# Changing a minibinder against a CBS domain-containing protein

The target is a CBS domain-containing protein from the Terrabacteria group.

Target sequence: MSPRAAWRLESLGFTQVFDYTAGKADWFAFGLPAEGKLAELPRAGEAARRDVPTCRLTERVGDVRTRVEAAGWDTCLVVNEEGVVLGRLRAEALGADAAALVETIMEPGPTTIRPNTLLEAITTRMQARKVDSVVVSTSDGRLVGVLFRSDAARRLADVQGASEGGV

Starting binder: SIDEDDLRNKGNRLFEYMRVIGPEEKDAEKLKEIEKELYVEFGKFKSEEELREEFEKRSSKYGDKYPDIMERIEKFIFGNLNN

Folding the sequences together gives this model.
């Protein structure tokens, strides 16, 4: 067992119970207070786009840019072998010199949120801070996807309209 | 501002970052001590100012031996600073 895995096991009680798949299943299986309406509340992980391109610290911008454009994106997440988010490359960074190393031009240590973050709460924060997107990761930092403010707002409008009028 | 959950998550990611860029130290116990000291203190702080003060103390301790690594850690924790 890797030292990182051992550290995670020692450092938590039930924080990993909210992992997107297991925590949701446990919630419904035990009939916890969140059944029904709370279980219907949209979460960041549900609205996050999961096809974000990734790259490694040692890559050069030119190679990454080609891959990102082929995927139909204009941003990329820098990850290690286990998928832990180390950085982000935005559109302007991807336009840098093709020979530049990813690490030298990346936004290091970007802010992340968890997949179980309530969508309305994070949407409100993104609007207030004028943030267009946020990285979604597991508690231990593994990439899940990217939540765009526009997708979050659209998902909330769809759910709110269906919930309020859905008789 | 610094969110407690984001600081904890960033600390986990910083640990993985240091394993990639960390110092070439063949003594595994010495390397473990360095990584532990740099990591464990960052999880306790509630403000960027407090975190920067502690980082400066640690940078003074390791900055002469590992100046490039300490600069990269600083950028990871605080991001780019406009000067």
């Amino acid at each position: 067992m890797s030292p990182r895995a051992a550290w995670r096991l020692e450092s938590l009680g039930f924080t990993q119970v909210f992992d997107y798949t297991a925590g949701k299943a446990d919630w419904f299986a035990f009939g916890l207070p969140a059944e029904g309406k709370l279980a219907e509340l949209p979460r960041a992980g549900e609205a996050a786009r999961r096809d974000v391109p990734t790259c490694r610290l040692t890559e050069r911008v030119g190679d990454v840019r080609t891959r990102v454009e082929a995927a139909g994106w204009d941003t990329c997440l820098v990850v290690n072998e286990e998928g832990v988010v180390l950085g982000r490359l935005r559109a302007e960074a991807l336009g840098a010199d093709a020979a530049a190393l990813v690490e030298t031009i990346m936004e290091p240590g970007p802010t992340t949120i968890r997949p179980n973050t309530l969508l309305e709460a994070i949407t409100t924060r993104m609007q207030a801070r004028k943030v267009d997107s946020v990285v979604v990761s597991t508690s231990d930092g593994r990439l899940v996807g990217v939540l765009f403010r526009s997708d979050a707002a659209r998902r909330l409008a769809d759910v709110q309209g269906a919930s309020e009028g859905g008789v | 501002s610094i969110d407690e959950d984001d600081l904890r998550n960033k600390g986990n990611r910083l640990f993985e970052y240091m394993r990639v860029i960390g110092p070439e130290e063949k003594d595994a116990e010495k390397l473990k001590e360095i990584e532990k000291e740099l990591y464990v203190e960052f999880g306790k702080f509630k403000s960027e100012e407090e975190l920067r003060e502690e980082f400066e103390k640690r940078s003074s301790k390791y900055g002469d031996k590992y100046p490039d690594i300490m600069e990269r850690i600083e950028k990871f924790i605080f991001g780019n600073l406009n000067n």

Every structure and binding outcome here is computed, and none has been measured.

## 1. E74F+K75R

Problem: What is the predicted effect of E74F+K75R on binding?

Solution: Positive, and this variant becomes the incumbent, the design that later changes build on. In binder helix 4, Lys75 only grazes target Pro108, whereas Arg75 rests against it. Position 74 makes no steady contact either way. Arginine's broad, flat end may suit the proline ring, but the binder also shifts, and neither change is tested alone.

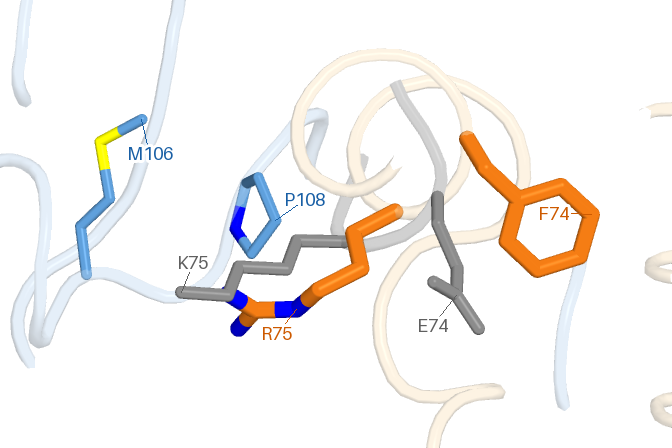
E74F+K75R near target Met106 and Pro108, with old side chains gray, new ones orange and target residues blue. Throughout, dashed lines are the polar contacts of just the one model drawn; the text goes by what most predictions agree on, which may be fewer bonds.

## 2. D5H

Problem: Is binding with D5H predicted to be tighter, looser or the same?

Solution: Much looser, so the incumbent stays. Asp5, in binder helix 1, forms a salt bridge with target Arg114 and a hydrogen bond with target Ser139. His5 still hydrogen-bonds to the arginine but loses both the bridge and the serine bond, suggesting that negative charge matters here.

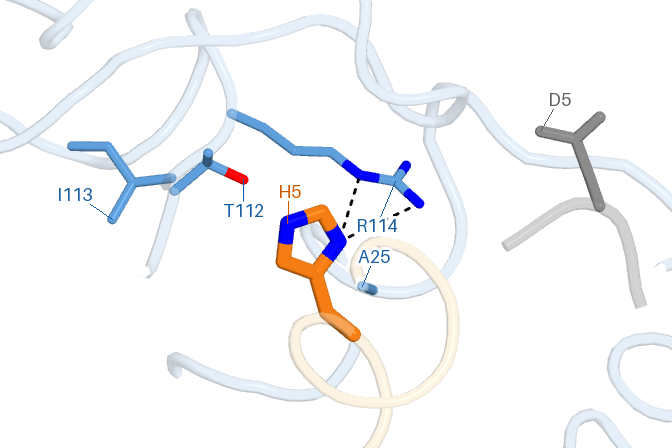
D5H near target Thr112, Ile113 and Arg114.

## 3. Y17M

Problem: Does Y17M make a better or a worse predicted binder?

Solution: A far worse one, and it is dropped. Tyr17, in binder helix 1, lies against target Leu57, Leu86 and Met106 while hydrogen-bonding to target Glu103. The variant cannot be placed reliably. Methionine is hydrophobic but lacks the ring and hydroxyl that probably suit this greasy patch and its acidic edge.

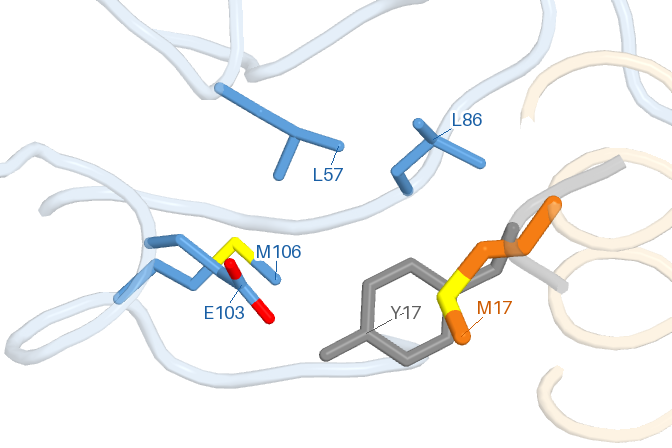
Y17M on the incumbent's pose, with target Leu57, Leu86, Glu103 and Met106.

## 4. G43D

Problem: What is the expected affinity change for G43D?

Solution: A decrease, so the binder keeps Gly43. This loop residue just brushes target Arg8, and Asp43 finds no steady partner. The binder shifts, gaining some contacts but losing the links from its Asp5 and Asp6 to target Ser139 and Arg114, respectively. The loop may need glycine's flexibility.

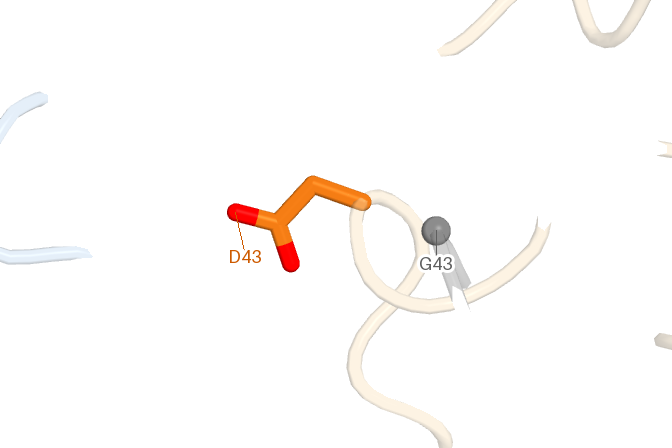
G43D, with no target residue near enough to draw.

## 5. R8N+N9T

Problem: Would you expect R8N+N9T to destabilise the complex?

Solution: Yes, it is likely much less stable, and the incumbent stands. In binder helix 1, Asn9 hydrogen-bonds to target Thr112 and Ser137 and to the backbone of target Thr138 and Ser139. Of these bonds, Thr9 keeps only the first. Position 8 skims the target before and after. The lost network is a plausible cause, though the two changes are not separated.

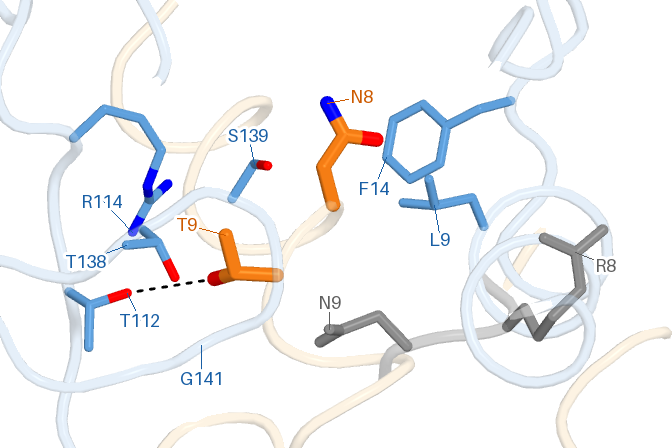
R8N+N9T near target Thr112, Arg114, Thr138 and Ser139.

## 6. D6Y

Problem: How does D6Y affect the modelled bound state?

Solution: It destabilises it greatly and is discarded. Asp6, in binder helix 1, forms a salt bridge with target Arg114, while the tyrosine variant has no dependable placement. Lost charge or added bulk could be responsible.

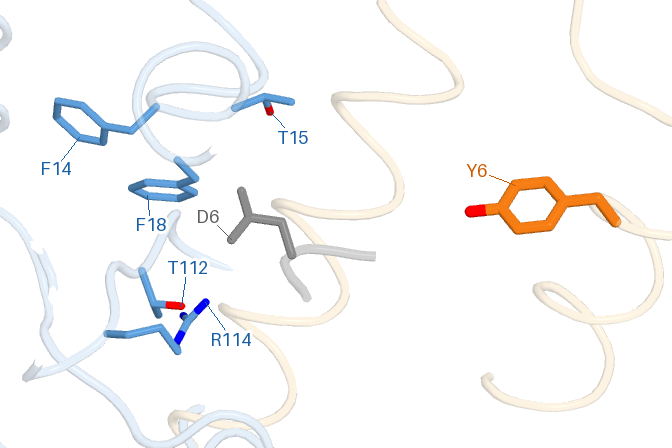
D6Y on the incumbent's pose, with target Thr15, Thr112 and Arg114.

## 7. Y17G+F76L

Problem: What is the predicted effect of Y17G+F76L on binding?

Solution: Strongly negative, so neither is kept. Glycine removes the binder's Tyr17 side chain, and leucine replaces Phe76, which in helix 4 covers target Leu86, Pro108 and Gly109. No trustworthy pose emerges. Removing both rings probably leaves too little to cover the patch around target Leu86.

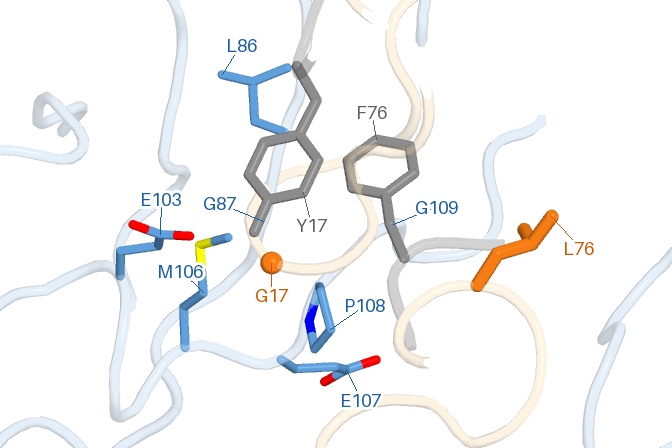
Y17G+F76L on the incumbent's pose, with target Leu86, Glu103 and Pro108.

## 8. D6S

Problem: Give a predicted verdict on D6S: tighter, looser or the same?

Solution: Much looser, and the binder retains Asp6. Ser6 loses the salt bridge to target Arg114 and makes no steady contact instead. Since small serine and large tyrosine both fare badly, bulk alone is an unlikely explanation, and aspartate's charge may be what helps.

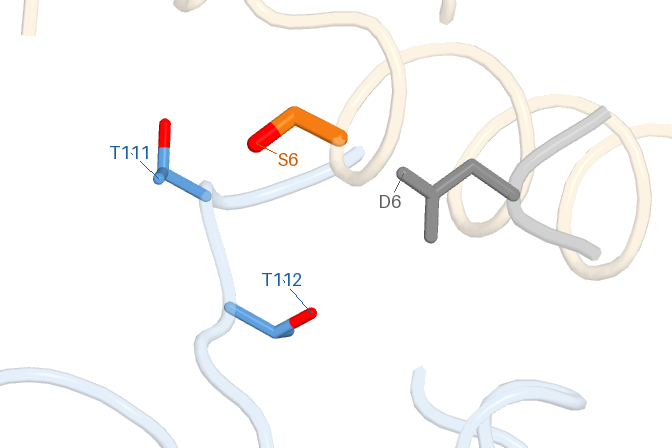
D6S near target Thr111 and Thr112.

## 9. D3L+F76D

Problem: Is D3L+F76D expected to give a better or a worse binder?

Solution: A far worse binder, which is set aside. The binder's loop residue Asp3 has no steady contact, whereas its Phe76 sits on target Leu86, Pro108 and Gly109. The variant's placement is uncertain. Burying aspartate on that largely nonpolar surface is probably costly, although D3L may contribute.

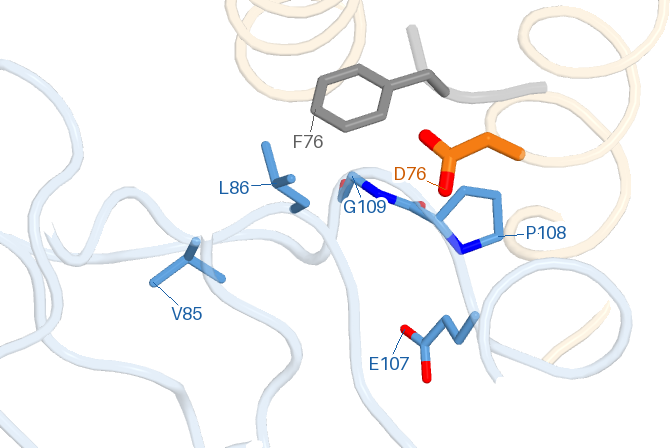
F76D on the incumbent's pose, with target Leu86, Pro108 and Gly109.

## 10. Y39Q+G43W

Problem: What affinity change is expected for Y39Q+G43W?

Solution: A decrease, so the incumbent holds. In binder helix 2, Tyr39 leans on target Leu12, while Gln39 meets target Ser11 in a shifted pose. Despite its size, the loop's Trp43 only grazes target Gly13, Phe14 and Thr15. Lost hydrophobic packing or a stiffer loop could explain the result.

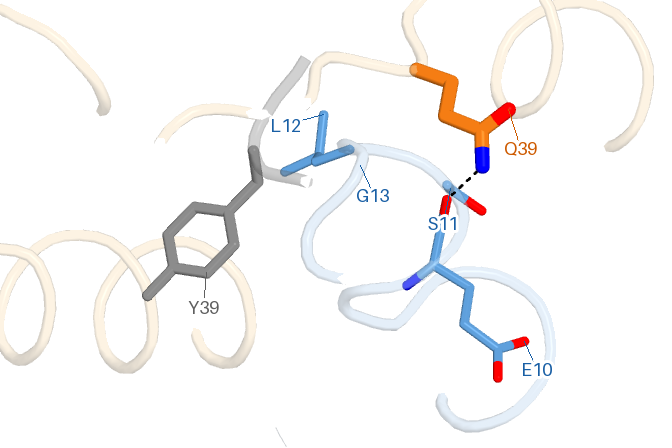
Y39Q near target Ser11 and Leu12.

## 11. F76L

Problem: Would you expect F76L alone to destabilise the complex?

Solution: Yes, severe destabilisation is predicted, and the binder keeps Phe76. Even with its Tyr17 intact, the variant cannot be positioned with confidence. Hydrophobicity alone seems insufficient: target Leu86, Pro108 and Gly109 probably favor a broad aromatic face over a smaller, branched side chain.

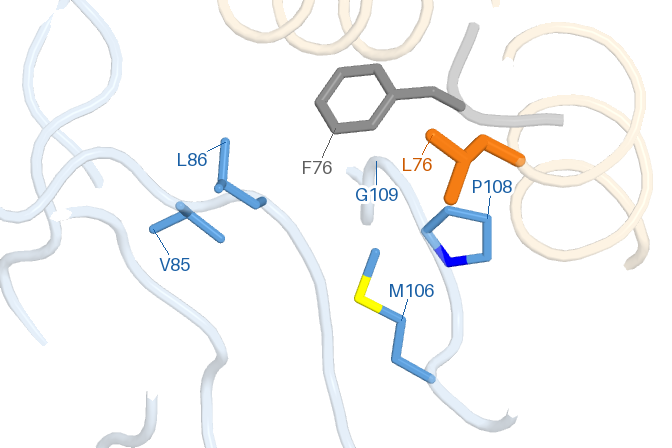
F76L on the incumbent's pose, with target Leu86, Pro108 and Gly109.

## 12. V20E

Problem: How would you characterise the impact of V20E on the modelled bound state?

Solution: It is stabilised, and this variant becomes the incumbent. In binder helix 1, Val20 touches target Leu57. Glu20 keeps that contact and also reaches target Asn80, so its longer stem and polar tip may suit the edge of the hydrophobic patch. The binder's own Asn80 gains a hydrogen bond to the backbone of target Gly109. Binder Asp6 trades its salt bridge for contact with target Thr15, so that bridge appears dispensable here.

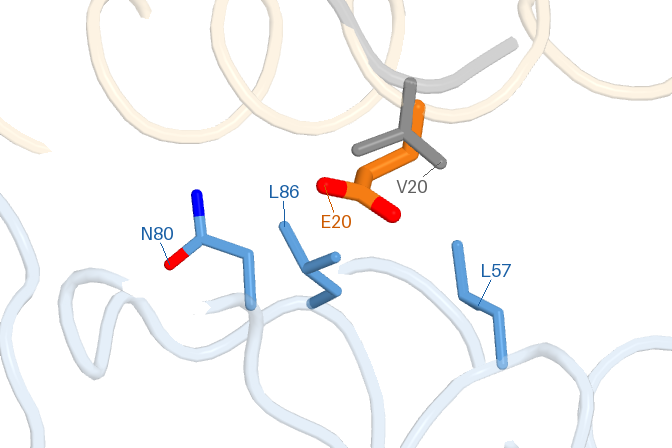
V20E near target Leu57, Asn80 and Leu86.

## 13. N9Y+K44Q

Problem: What is the computed effect of N9Y+K44Q on binding?

Solution: Strongly negative, and both are dropped. The binder's Tyr9 lies against target Arg114 and Ser139 but makes none of Asn9's hydrogen bonds. Loop position 44 has no steady contact in either form. Suspicion falls on position 9, though this pair cannot settle it.

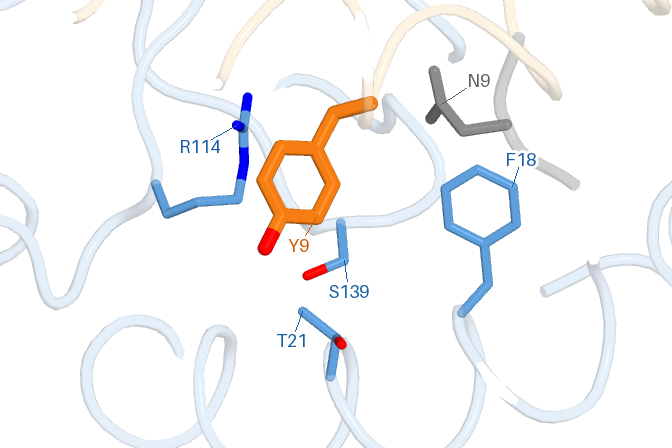
N9Y near target Arg114 and Ser139.

## 14. N9S

Problem: Should N9S give tighter, looser or unchanged binding?

Solution: Much looser binding is predicted, so the binder keeps Asn9. Ser9 hydrogen-bonds only to target Thr112, losing target Ser137, Thr138 and Ser139. This variant isolates position 9. Asparagine's amide both donates and accepts hydrogen bonds, and apparently spans this site as serine, threonine and tyrosine cannot.

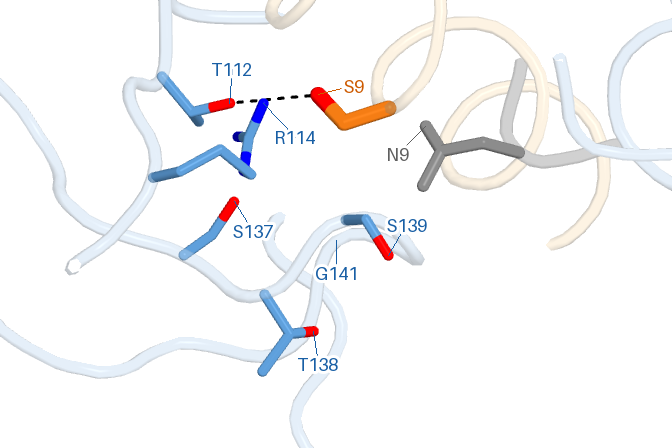
N9S near target Thr112, Ser137, Thr138 and Ser139.

## 15. L81F

Problem: Does L81F turn the incumbent into a better or a worse predicted binder?

Solution: A far worse one, which is not kept. Leu81, in binder helix 4, nestles against target Trp7 and Ser11, but Phe81 has no steady contact. The pose shifts, parting binder Phe42 from target Trp7 and binder Tyr17 from target Leu86. The ring may not fit where leucine does.

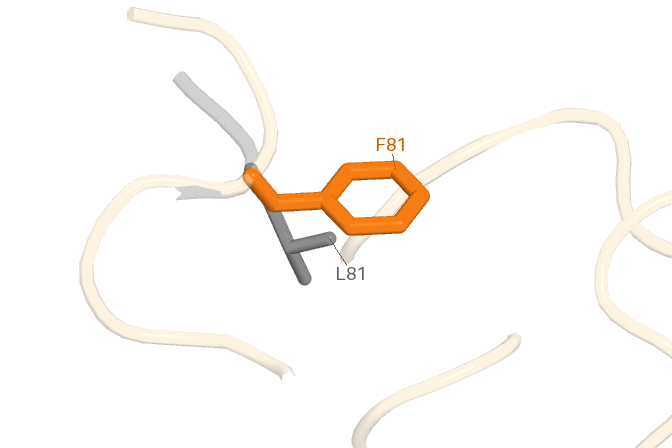
L81F, with no target residue close enough to show.

## 16. E48D+R72E

Problem: What is the expected affinity change for E48D+R72E?

Solution: A large decrease, leaving the incumbent in place. Glu48, in binder helix 3, touches target Trp7, and Arg72, in helix 4, forms a salt bridge with target Glu103. The variant yields no reliable pose. Glu72 would probably repel that target glutamate, but shortening residue 48 may also matter.

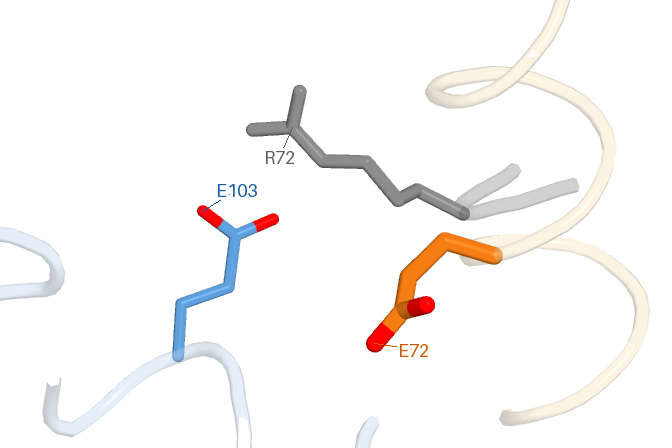
R72E on the incumbent's pose, with target Glu103.

## 17. D5H+K44Q

Problem: Is D5H+K44Q likely to destabilise the complex?

Solution: Yes, a large loss of stability is predicted, and the pair is discarded. Binder Asp5 engages target Arg114 and Ser139, while His5 now holds neither. Position 44 again has no steady partner. The result echoes D5H alone and fits a need for negative charge at position 5.

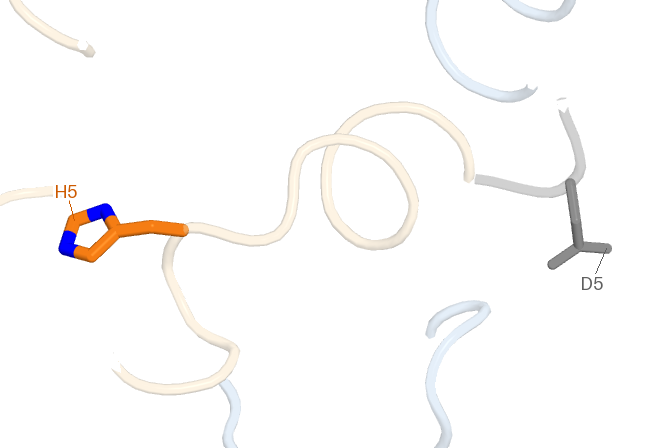
D5H, with no target residue within drawing range.

## 18. G79A

Problem: What does G79A do to the modelled bound state?

Solution: It stabilises it, and the change is kept. Gly79, in binder helix 4, has no steady contact, whereas Ala79 sets its methyl group against target Pro108. The binder shifts, and its Asn83 gains contact with target Thr111 and a hydrogen bond to the backbone of target Gly109. Some contacts with target Trp7, Arg8 and Thr15 disappear. The added packing and alanine's preference for helices may both help.

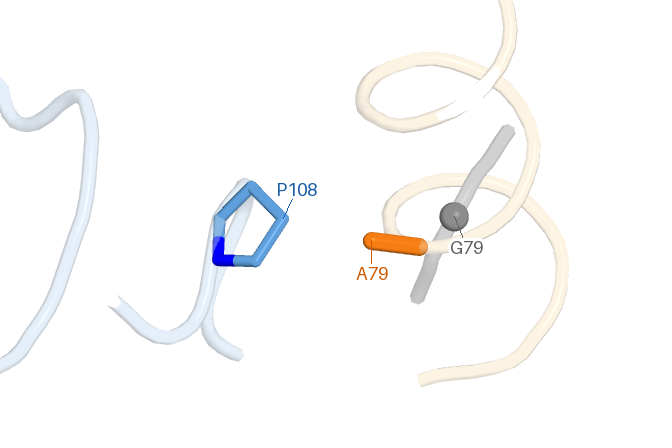
G79A beside target Pro108.

## What this target wants from a binder

The best design carries V20E+E74F+K75R+G79A. It has a confidently modelled interface and is predicted to bind far better than the start.

Final binder: SIDEDDLRNKGNRLFEYMREIGPEEKDAEKLKEIEKELYVEFGKFKSEEELREEFEKRSSKYGDKYPDIMERIFRFIFANLNN

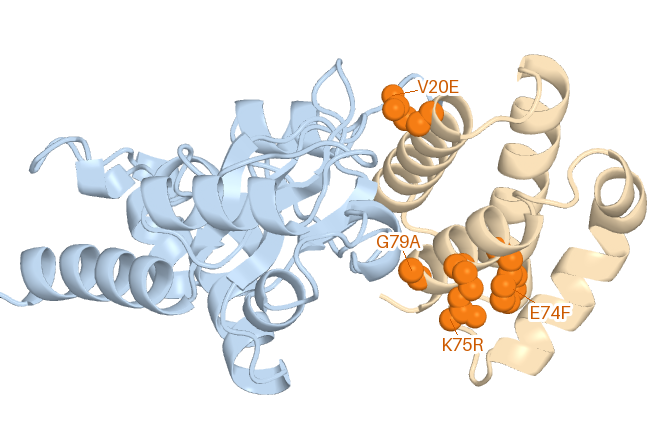
The final complex, with the target pale blue, the binder pale orange and the changed side chains as orange spheres.

The predictions favor an interface carried by binder helices 1 and 4. At its polar end, they favor Asp5 beside target Arg114, and Asn9 bonding to target Thr112 and the stretch from Ser137 to Ser139. Binder Asp6 is also preferred, although the final contacts do not explain why. The binder's Asn12, Arg13 and Glu16 contact the target too, but are never varied.

On the hydrophobic surface, the predictions favor aromatic rings: Tyr17 against target Leu57 and Glu103, and Phe76 over target Leu86, Pro108 and Gly109. Small Ala79 adds packing beside the same proline. Complementary charges line the rim, where the final model pairs binder Glu20 with target Arg56 and binder Arg72 with target Glu103.

The predictions argue against neutralising the binder's Asp5 or Asp6, replacing its Asn9 amide, removing the ring at 17 or 76, or enlarging Leu81 to phenylalanine. Replacing Gly43 costs less but is still disfavored. Reversing the charge at 72 also looks risky, though it is tested only in a pair.